# Fitting a minibinder to a bacterial cupin

A protein surface that mixes charged side chains, small hydrophobic groups and exposed backbone poses an awkward problem: a binder must displace water from it while compensating for the polar interactions that are lost. Here that surface belonged to a bacterial cupin domain-containing protein, and the binder was a helical design of 89 residues. All structures and outcomes below were computed with a structural model, so they are plausible predictions that remain untested.

Target sequence: MTTSTEGRTVTDSASDDGRPAVVLHASEITPRQRGGGARTIPLVSQQVGAKDFLNGITMFAPGSAIPEHIHNCDESVLILKGSAVAHIDGKQYPVSVGDNSFIPAGIQHFFHNTSETEELHIFWTYASTDATRTVIATGVTTRIDEEHGTNIA

Starting binder: GDDDDEEEEEEEEEFEEYMSQMRRAARQGNDEEVERLIRALAARFRRKSAEGRPFSRAQEDDFANFAMYYRLSKRDGDFEAFDRLFLAQ

Here is the predicted structure of the unmutated complex.
Amino acid sequence: MTTSTEGRTVTDSASDDGRPAVVLHASEITPRQRGGGARTIPLVSQQVGAKDFLNGITMFAPGSAIPEHIHNCDESVLILKGSAVAHIDGKQYPVSVGDNSFIPAGIQHFFHNTSETEELHIFWTYASTDATRTVIATGVTTRIDEEHGTNIA
Amino acid sequence: GDDDDEEEEEEEEEFEEYMSQMRRAARQGNDEEVERLIRALAARFRRKSAEGRPFSRAQEDDFANFAMYYRLSKRDGDFEAFDRLFLAQ
Repeated sequence: MTTSTEGRTVTDSASDDGRPAVVLHASEITPRQRGGGARTIPLVSQQVGAKDFLNGITMFAPGSAIPEHIHNCDESVLILKGSAVAHIDGKQYPVSVGDNSFIPAGIQHFFHNTSETEELHIFWTYASTDATRTVIATGVTTRIDEEHGTNIA
Repeated sequence: GDDDDEEEEEEEEEFEEYMSQMRRAARQGNDEEVERLIRALAARFRRKSAEGRPFSRAQEDDFANFAMYYRLSKRDGDFEAFDRLFLAQ
């Protein structure tokens, strides 16, 4: 029997370096509040043994967005629920369920939930465990894993 | 401790004063002053980050959202959503 902590089922199948495969149950993970009507469920992180990427789900209340920013690595963003306007390099692209955006490092972007009634859910992947966010309005850079409380000491 | 607590309180008061001034300038339609204050607070964010004493994540999100929506509303010539989100009583 595998045991689970914070939505995790640890299997008895491990890589040669001792990292077990895990199943992450998003509904059992406490979302981190971001302010501005957004909440984030971190999934794959260094805390579960990842070496090459981070991913998670961000849920946006009606009308909300996180601030325009850039990353130091490539990002993939899949729309899981609802619809949005993707602002990429100053241009607007309507997106809906099943659409996926590829955003290279250094490209300014944000997603805006323009619905007045429905949530937007996005599934994002950063192509580095050292992924950062630099907020355009302030110029301040932080690590993604620090923002989500998934960094390792 | 006690010095750190006083600095955090002073920093929170400073941030709120900037936000209050920006809201006031926006209500007055003083676009030049709003932009000046946005730039001033952004510089303050960078300075505090460089000093190892950043404003909170929530403060950064509040400021950055204000600045972003203000500039979008100005570009689009429509402040209805901005006024509702940031200036409503």

Each step made one or more substitutions in the incumbent, the best binder so far.

## Step 1: E60I

On the binder's third helix, E60 lay against the target's V135 and T138 and hydrogen-bonded to T138. With isoleucine there, the design was predicted to bind far more weakly and was dropped. The model could not place it reliably, perhaps because a hydrocarbon side chain cannot supply that hydrogen bond.

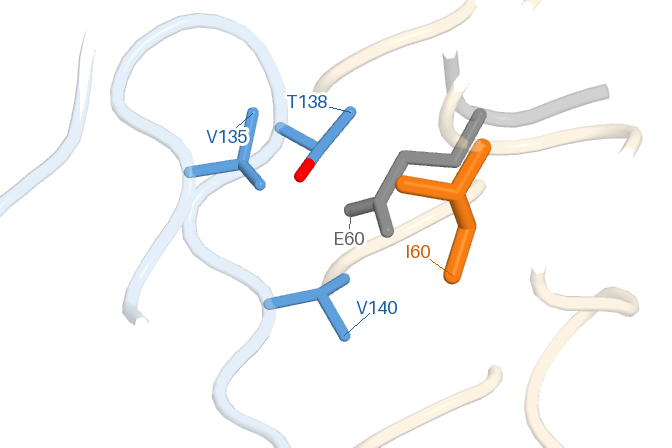
E60I, with the old side chain in gray, the new one in orange, and target residues V135, T138 and V140 in blue. Only one of the repeated predictions is pictured each time, with dashes for its possible hydrogen bonds; the discussion ignores those that don't recur across predictions.

## Step 2: N65D/A67R/L72R

Along the same helix, N65 rested on target P67, while A67 and L72 grazed target A137 and F110, respectively. The modelled interface deteriorated sharply, leaving the starting design in place. No dependable binding geometry emerged. Added charge or bulk may have been responsible, but no single substitution could be blamed.

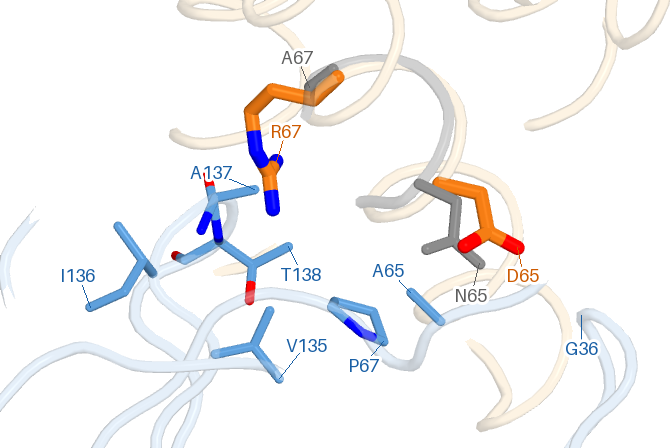
N65D and A67R, overlaid on the earlier design's pose near target A65, P67 and A137.

## Step 3: R57W

Binder R57, also on helix 3, formed a salt bridge with target E147 but pressed against the positively charged target R34. Tryptophan was predicted to bind more tightly, and this design became the incumbent.

W57 lay against target R133 and I144 and hydrogen-bonded to T142, while binder E60 and D61 gained salt bridges to R133. Removing a positive charge from beside the target's arginines probably helped, as may the ring's broad surface.

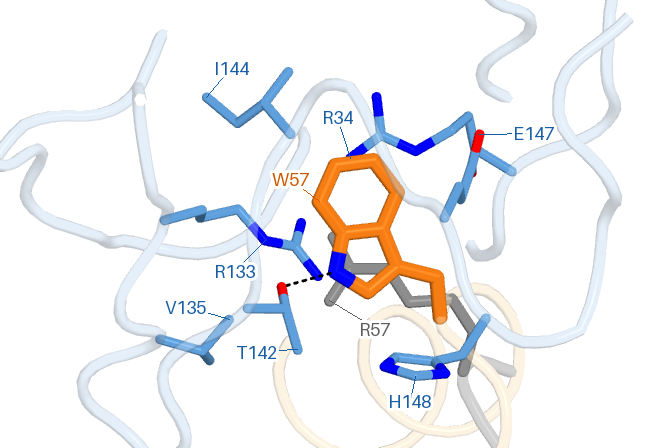
R57W among target R34, R133, T142, I144 and E147.

## Step 4: E60L/D61N/N65D

Binder E60 now engaged target R133, V135 and T138, and D61 paired with R34 and R133. Binder N65 touched P67 and hydrogen-bonded to the backbone of target A65. The variant was much less likely to bind, by the model, and was discarded. Its placement was uncertain, plausibly because the substitutions disrupted salt bridges and hydrogen bonds together.

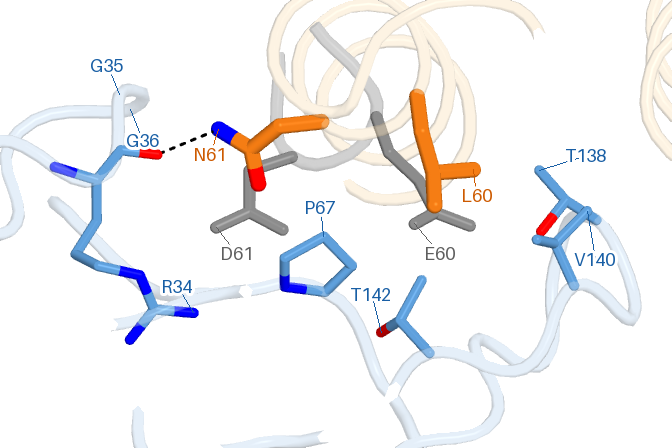
E60L and D61N near target R34, P67 and T138.

## Step 5: R46L/D61I/N65Y

From binder helix 2, R46 hydrogen-bonded to the backbone of target T138. Binder D61 still paired with the target's arginines, and N65 with its A65 backbone. These substitutions were predicted to destabilize the complex severely, so the incumbent stayed. No convincing arrangement was found; lost polar contacts and poorly fitting shapes were both possible causes.

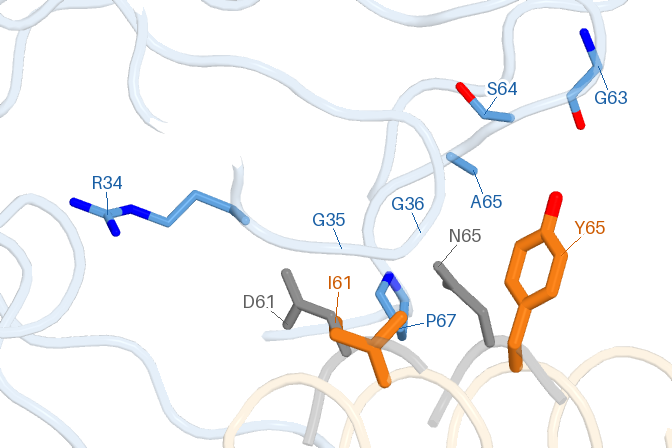
N65Y and D61I near target R34, G35, A65 and P67.

## Step 6: D76R

Farther along binder helix 3, D76 had no persistent contact with the target. Reversing its charge was predicted to be very harmful, and the variant was set aside. R76 found no steady partner either, yet binder W57 lost its contacts with target R133, T142 and I144. The contacts did not explain this distant effect.

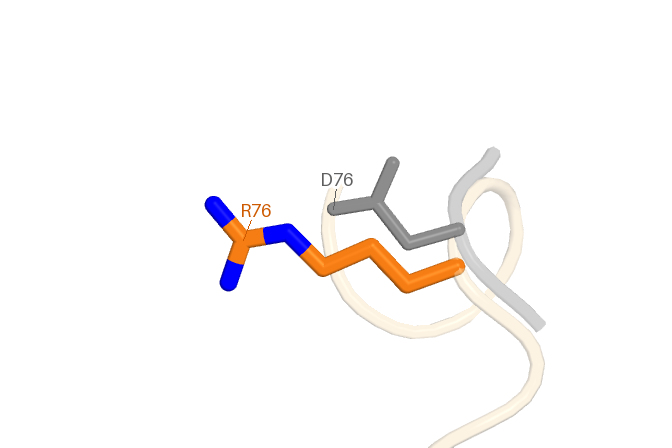
D76R, with no target residue close enough to draw.

## Step 7: W57E/D61F/D76R

Binder W57 had touched target R133, T142 and I144; D61 had paired with R34 and R133 while resting on G35 and P67; D76 had no regular partner. The modelled interface improved, and all three substitutions were carried forward.

E57 formed salt bridges with target R34 and R133, F61 settled against R34, I66 and P67, and R76 brushed Q92. Binder E60 lost its salt bridge to R133. Position 57 may have taken over charge pairing, freeing position 61 for hydrophobic packing. Individual contributions were unresolved, although D76R was tolerated in this setting.

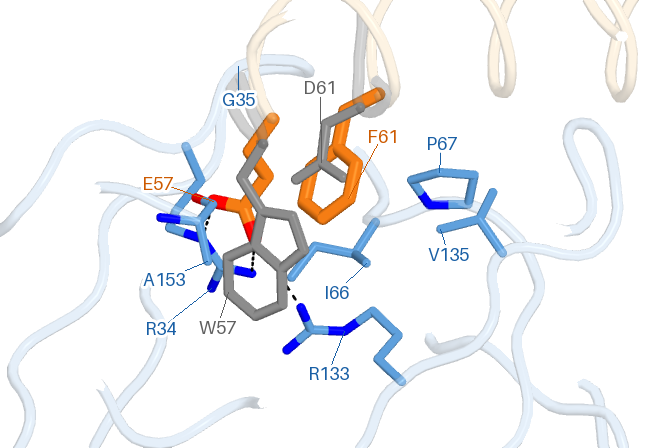
W57E and D61F beside target R34, I66, P67 and R133.

## Step 8: E57D/A58G/F61I

Binder E57 paired with the target's arginines, A58 skimmed R34 and G35, and F61 covered R34, I66 and P67. Predicted binding became far weaker, and the incumbent held. The model settled on no reliable complex. A shorter acid, a helix-loosening glycine and the loss of a flat ring could each have contributed.

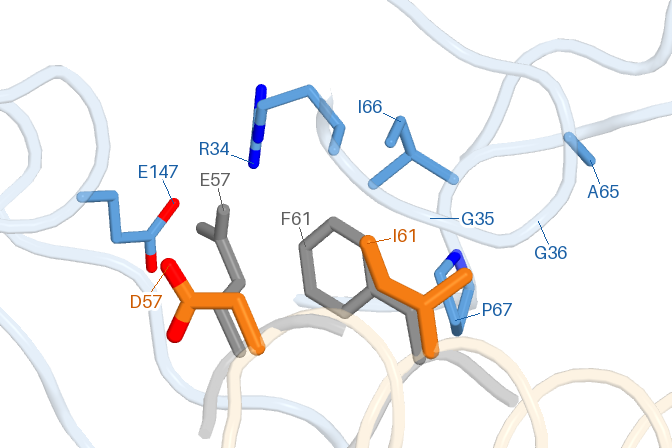
F61I and E57D near target R34, G35, I66 and P67.

## Step 9: E60R

Binder E60 still touched target V135 and hydrogen-bonded to T138. Arginine made the design much less likely to bind, by the model, and was rejected. New contacts could not be assigned with confidence, but a long, positive side chain probably suited neither the local geometry nor nearby target R133.

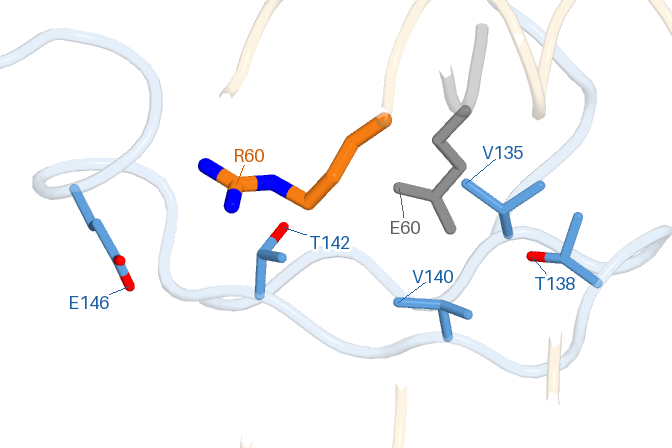
E60R near target V135, T138 and V140.

## Step 10: Y69F

In the incumbent, Y69 on helix 3 leaned on target H112 and hydrogen-bonded to it. Removing its hydroxyl was predicted to stabilize the complex, giving a new incumbent. F69 kept the H112 contact and also touched target A65. Ring packing seemingly mattered more than the hydrogen bond, which may not have repaid the cost of taking the hydroxyl out of water.

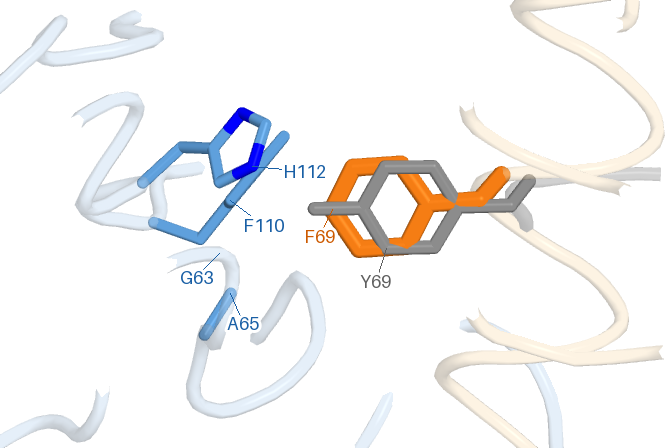
Y69F beside target G63, A65, F110 and H112.

## Step 11: N30D/R47E/A88N

Binder N30 and A88 lay in loops and R47 on helix 2, all without lasting target contacts. The substitutions were predicted to be harmless but offered no clear gain, and were not kept. The new residues also stayed unengaged, which probably explained the indifference.

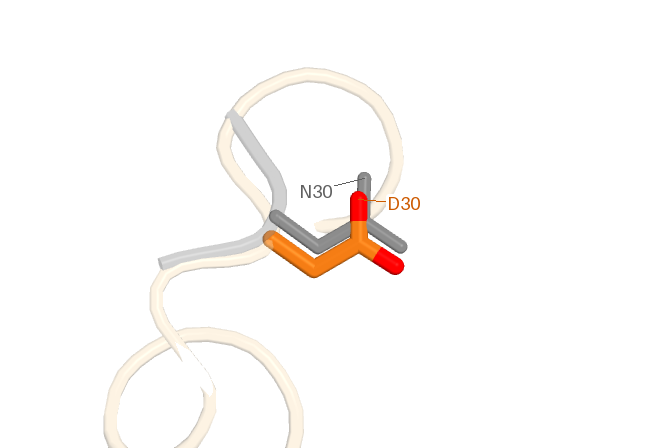
N30D, with no target residue near enough to show.

## Step 12: D3E/E51R/Q59S

Binder D3, E51 and Q59, on helices 1, 2 and 3, likewise lacked steady target partners. This variant was predicted to bind more weakly and was dropped. The replacements made no persistent contacts, while binder E57 stopped packing against target R34. Any effect was presumably indirect, and its cause remained unclear.

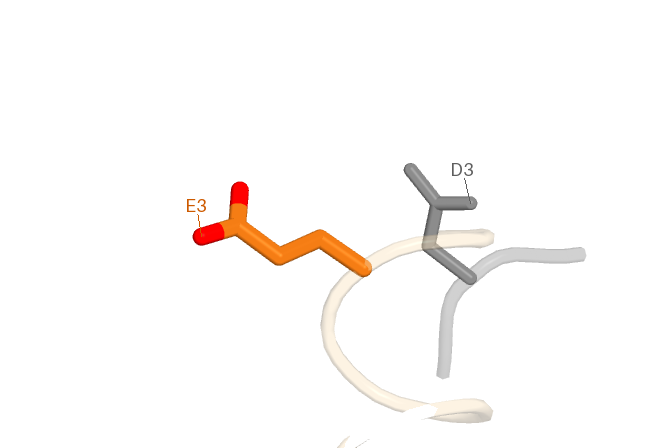
D3E, with no target residue within drawing range.

## Step 13: R47E

Binder R47, which had no sustained target contact, was now replaced alone. Predicted binding was essentially unchanged, and the incumbent remained. E47 gained no partner. The packing of binder E57 on target R34 disappeared here too, suggesting that this loss alone did not explain step 12.

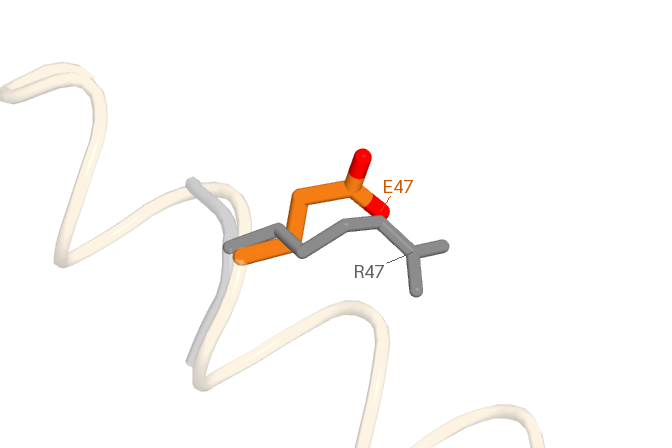
R47E, with no target residue close enough to appear.

## Step 14: F61Y

Binder F61 sat against target R34, I66, P67 and R133. Tyrosine left the modelled interface about as good as before, so phenylalanine stayed. Y61 touched R34, G35, I66 and P67 and hydrogen-bonded to R34 and R133, while binder D62 lost its bond to the backbone of target G36. The gains and losses may have cancelled.

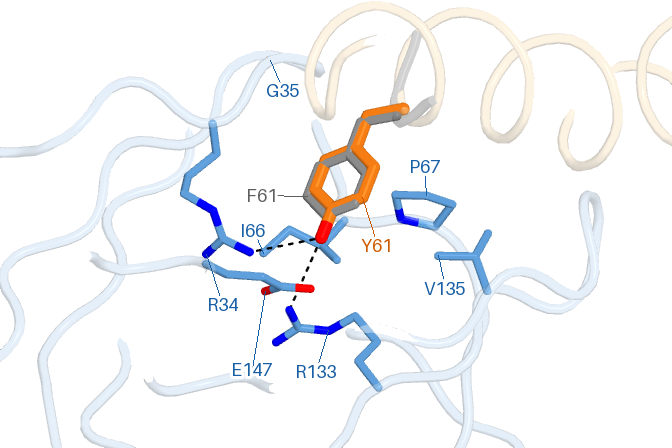
F61Y among target R34, G35, I66, P67 and R133.

## Step 15: E60D

This substitution shortened the binder acid that touched target V135 and hydrogen-bonded to T138. The modelled interface deteriorated, and glutamate was retained. D60 preserved those contacts, but binder S49 lost its packing on target V140, as did E57 on R34. Binder F61 and L85 newly touched target V135 and G63, respectively. The shorter reach may have shifted the binder into a poorer fit.

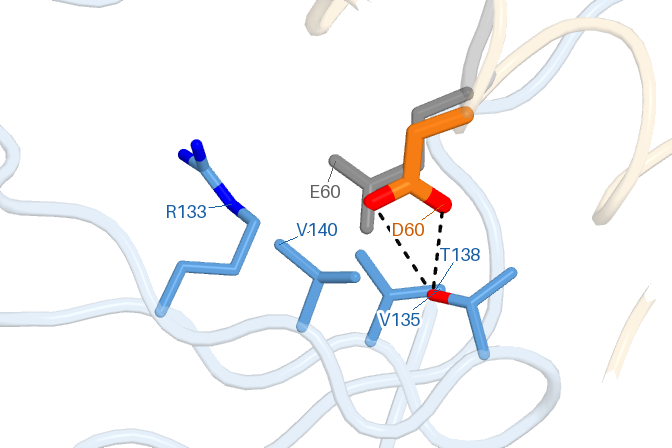
E60D near target R133, V135, T138 and V140.

## The final design: R57E/D61F/Y69F/D76R

The best design came from step 10. It was predicted to bind far more tightly than the start, with a confidently modelled interface.

Final binder: GDDDDEEEEEEEEEFEEYMSQMRRAARQGNDEEVERLIRALAARFRRKSAEGRPFSEAQEFDFANFAMFYRLSKRRGDFEAFDRLFLAQ

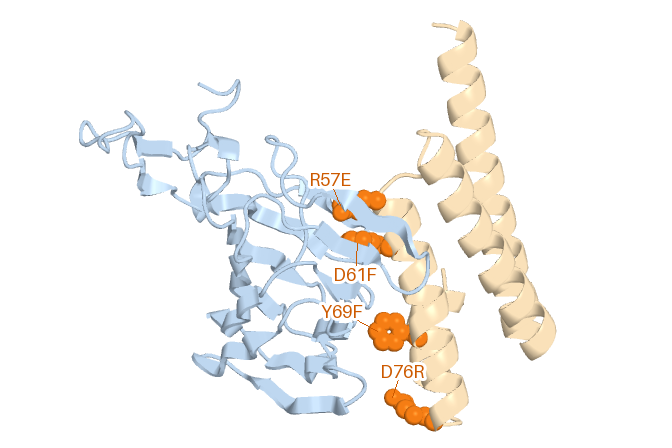
The final complex, with the target in pale blue, the binder in pale orange, and side chains that differ from the start as orange spheres.

## What this target wanted

The predictions favored an interface carried by binder helix 3. Position 60 needed glutamate against target V135 and T138: aspartate fared worse, and isoleucine or arginine far worse. An acid at 57, facing target R34 and R133, worked together with an aromatic ring at 61 over I66 and P67, where phenylalanine and tyrosine were comparable. At 69, beside target A65 and H112, phenylalanine was preferred to tyrosine.

Binder R46, D62 and N65 supplied hydrogen bonds to the target backbone, F45, S49, F63, A64 and M68 added packing, and R84 paired with target E116, although none was tested alone.

The predictions argued against arginine at 57 or 60, and against combinations that disturbed several polar contacts at once. They also counselled care outside the interface, where some substitutions were neutral and others costly.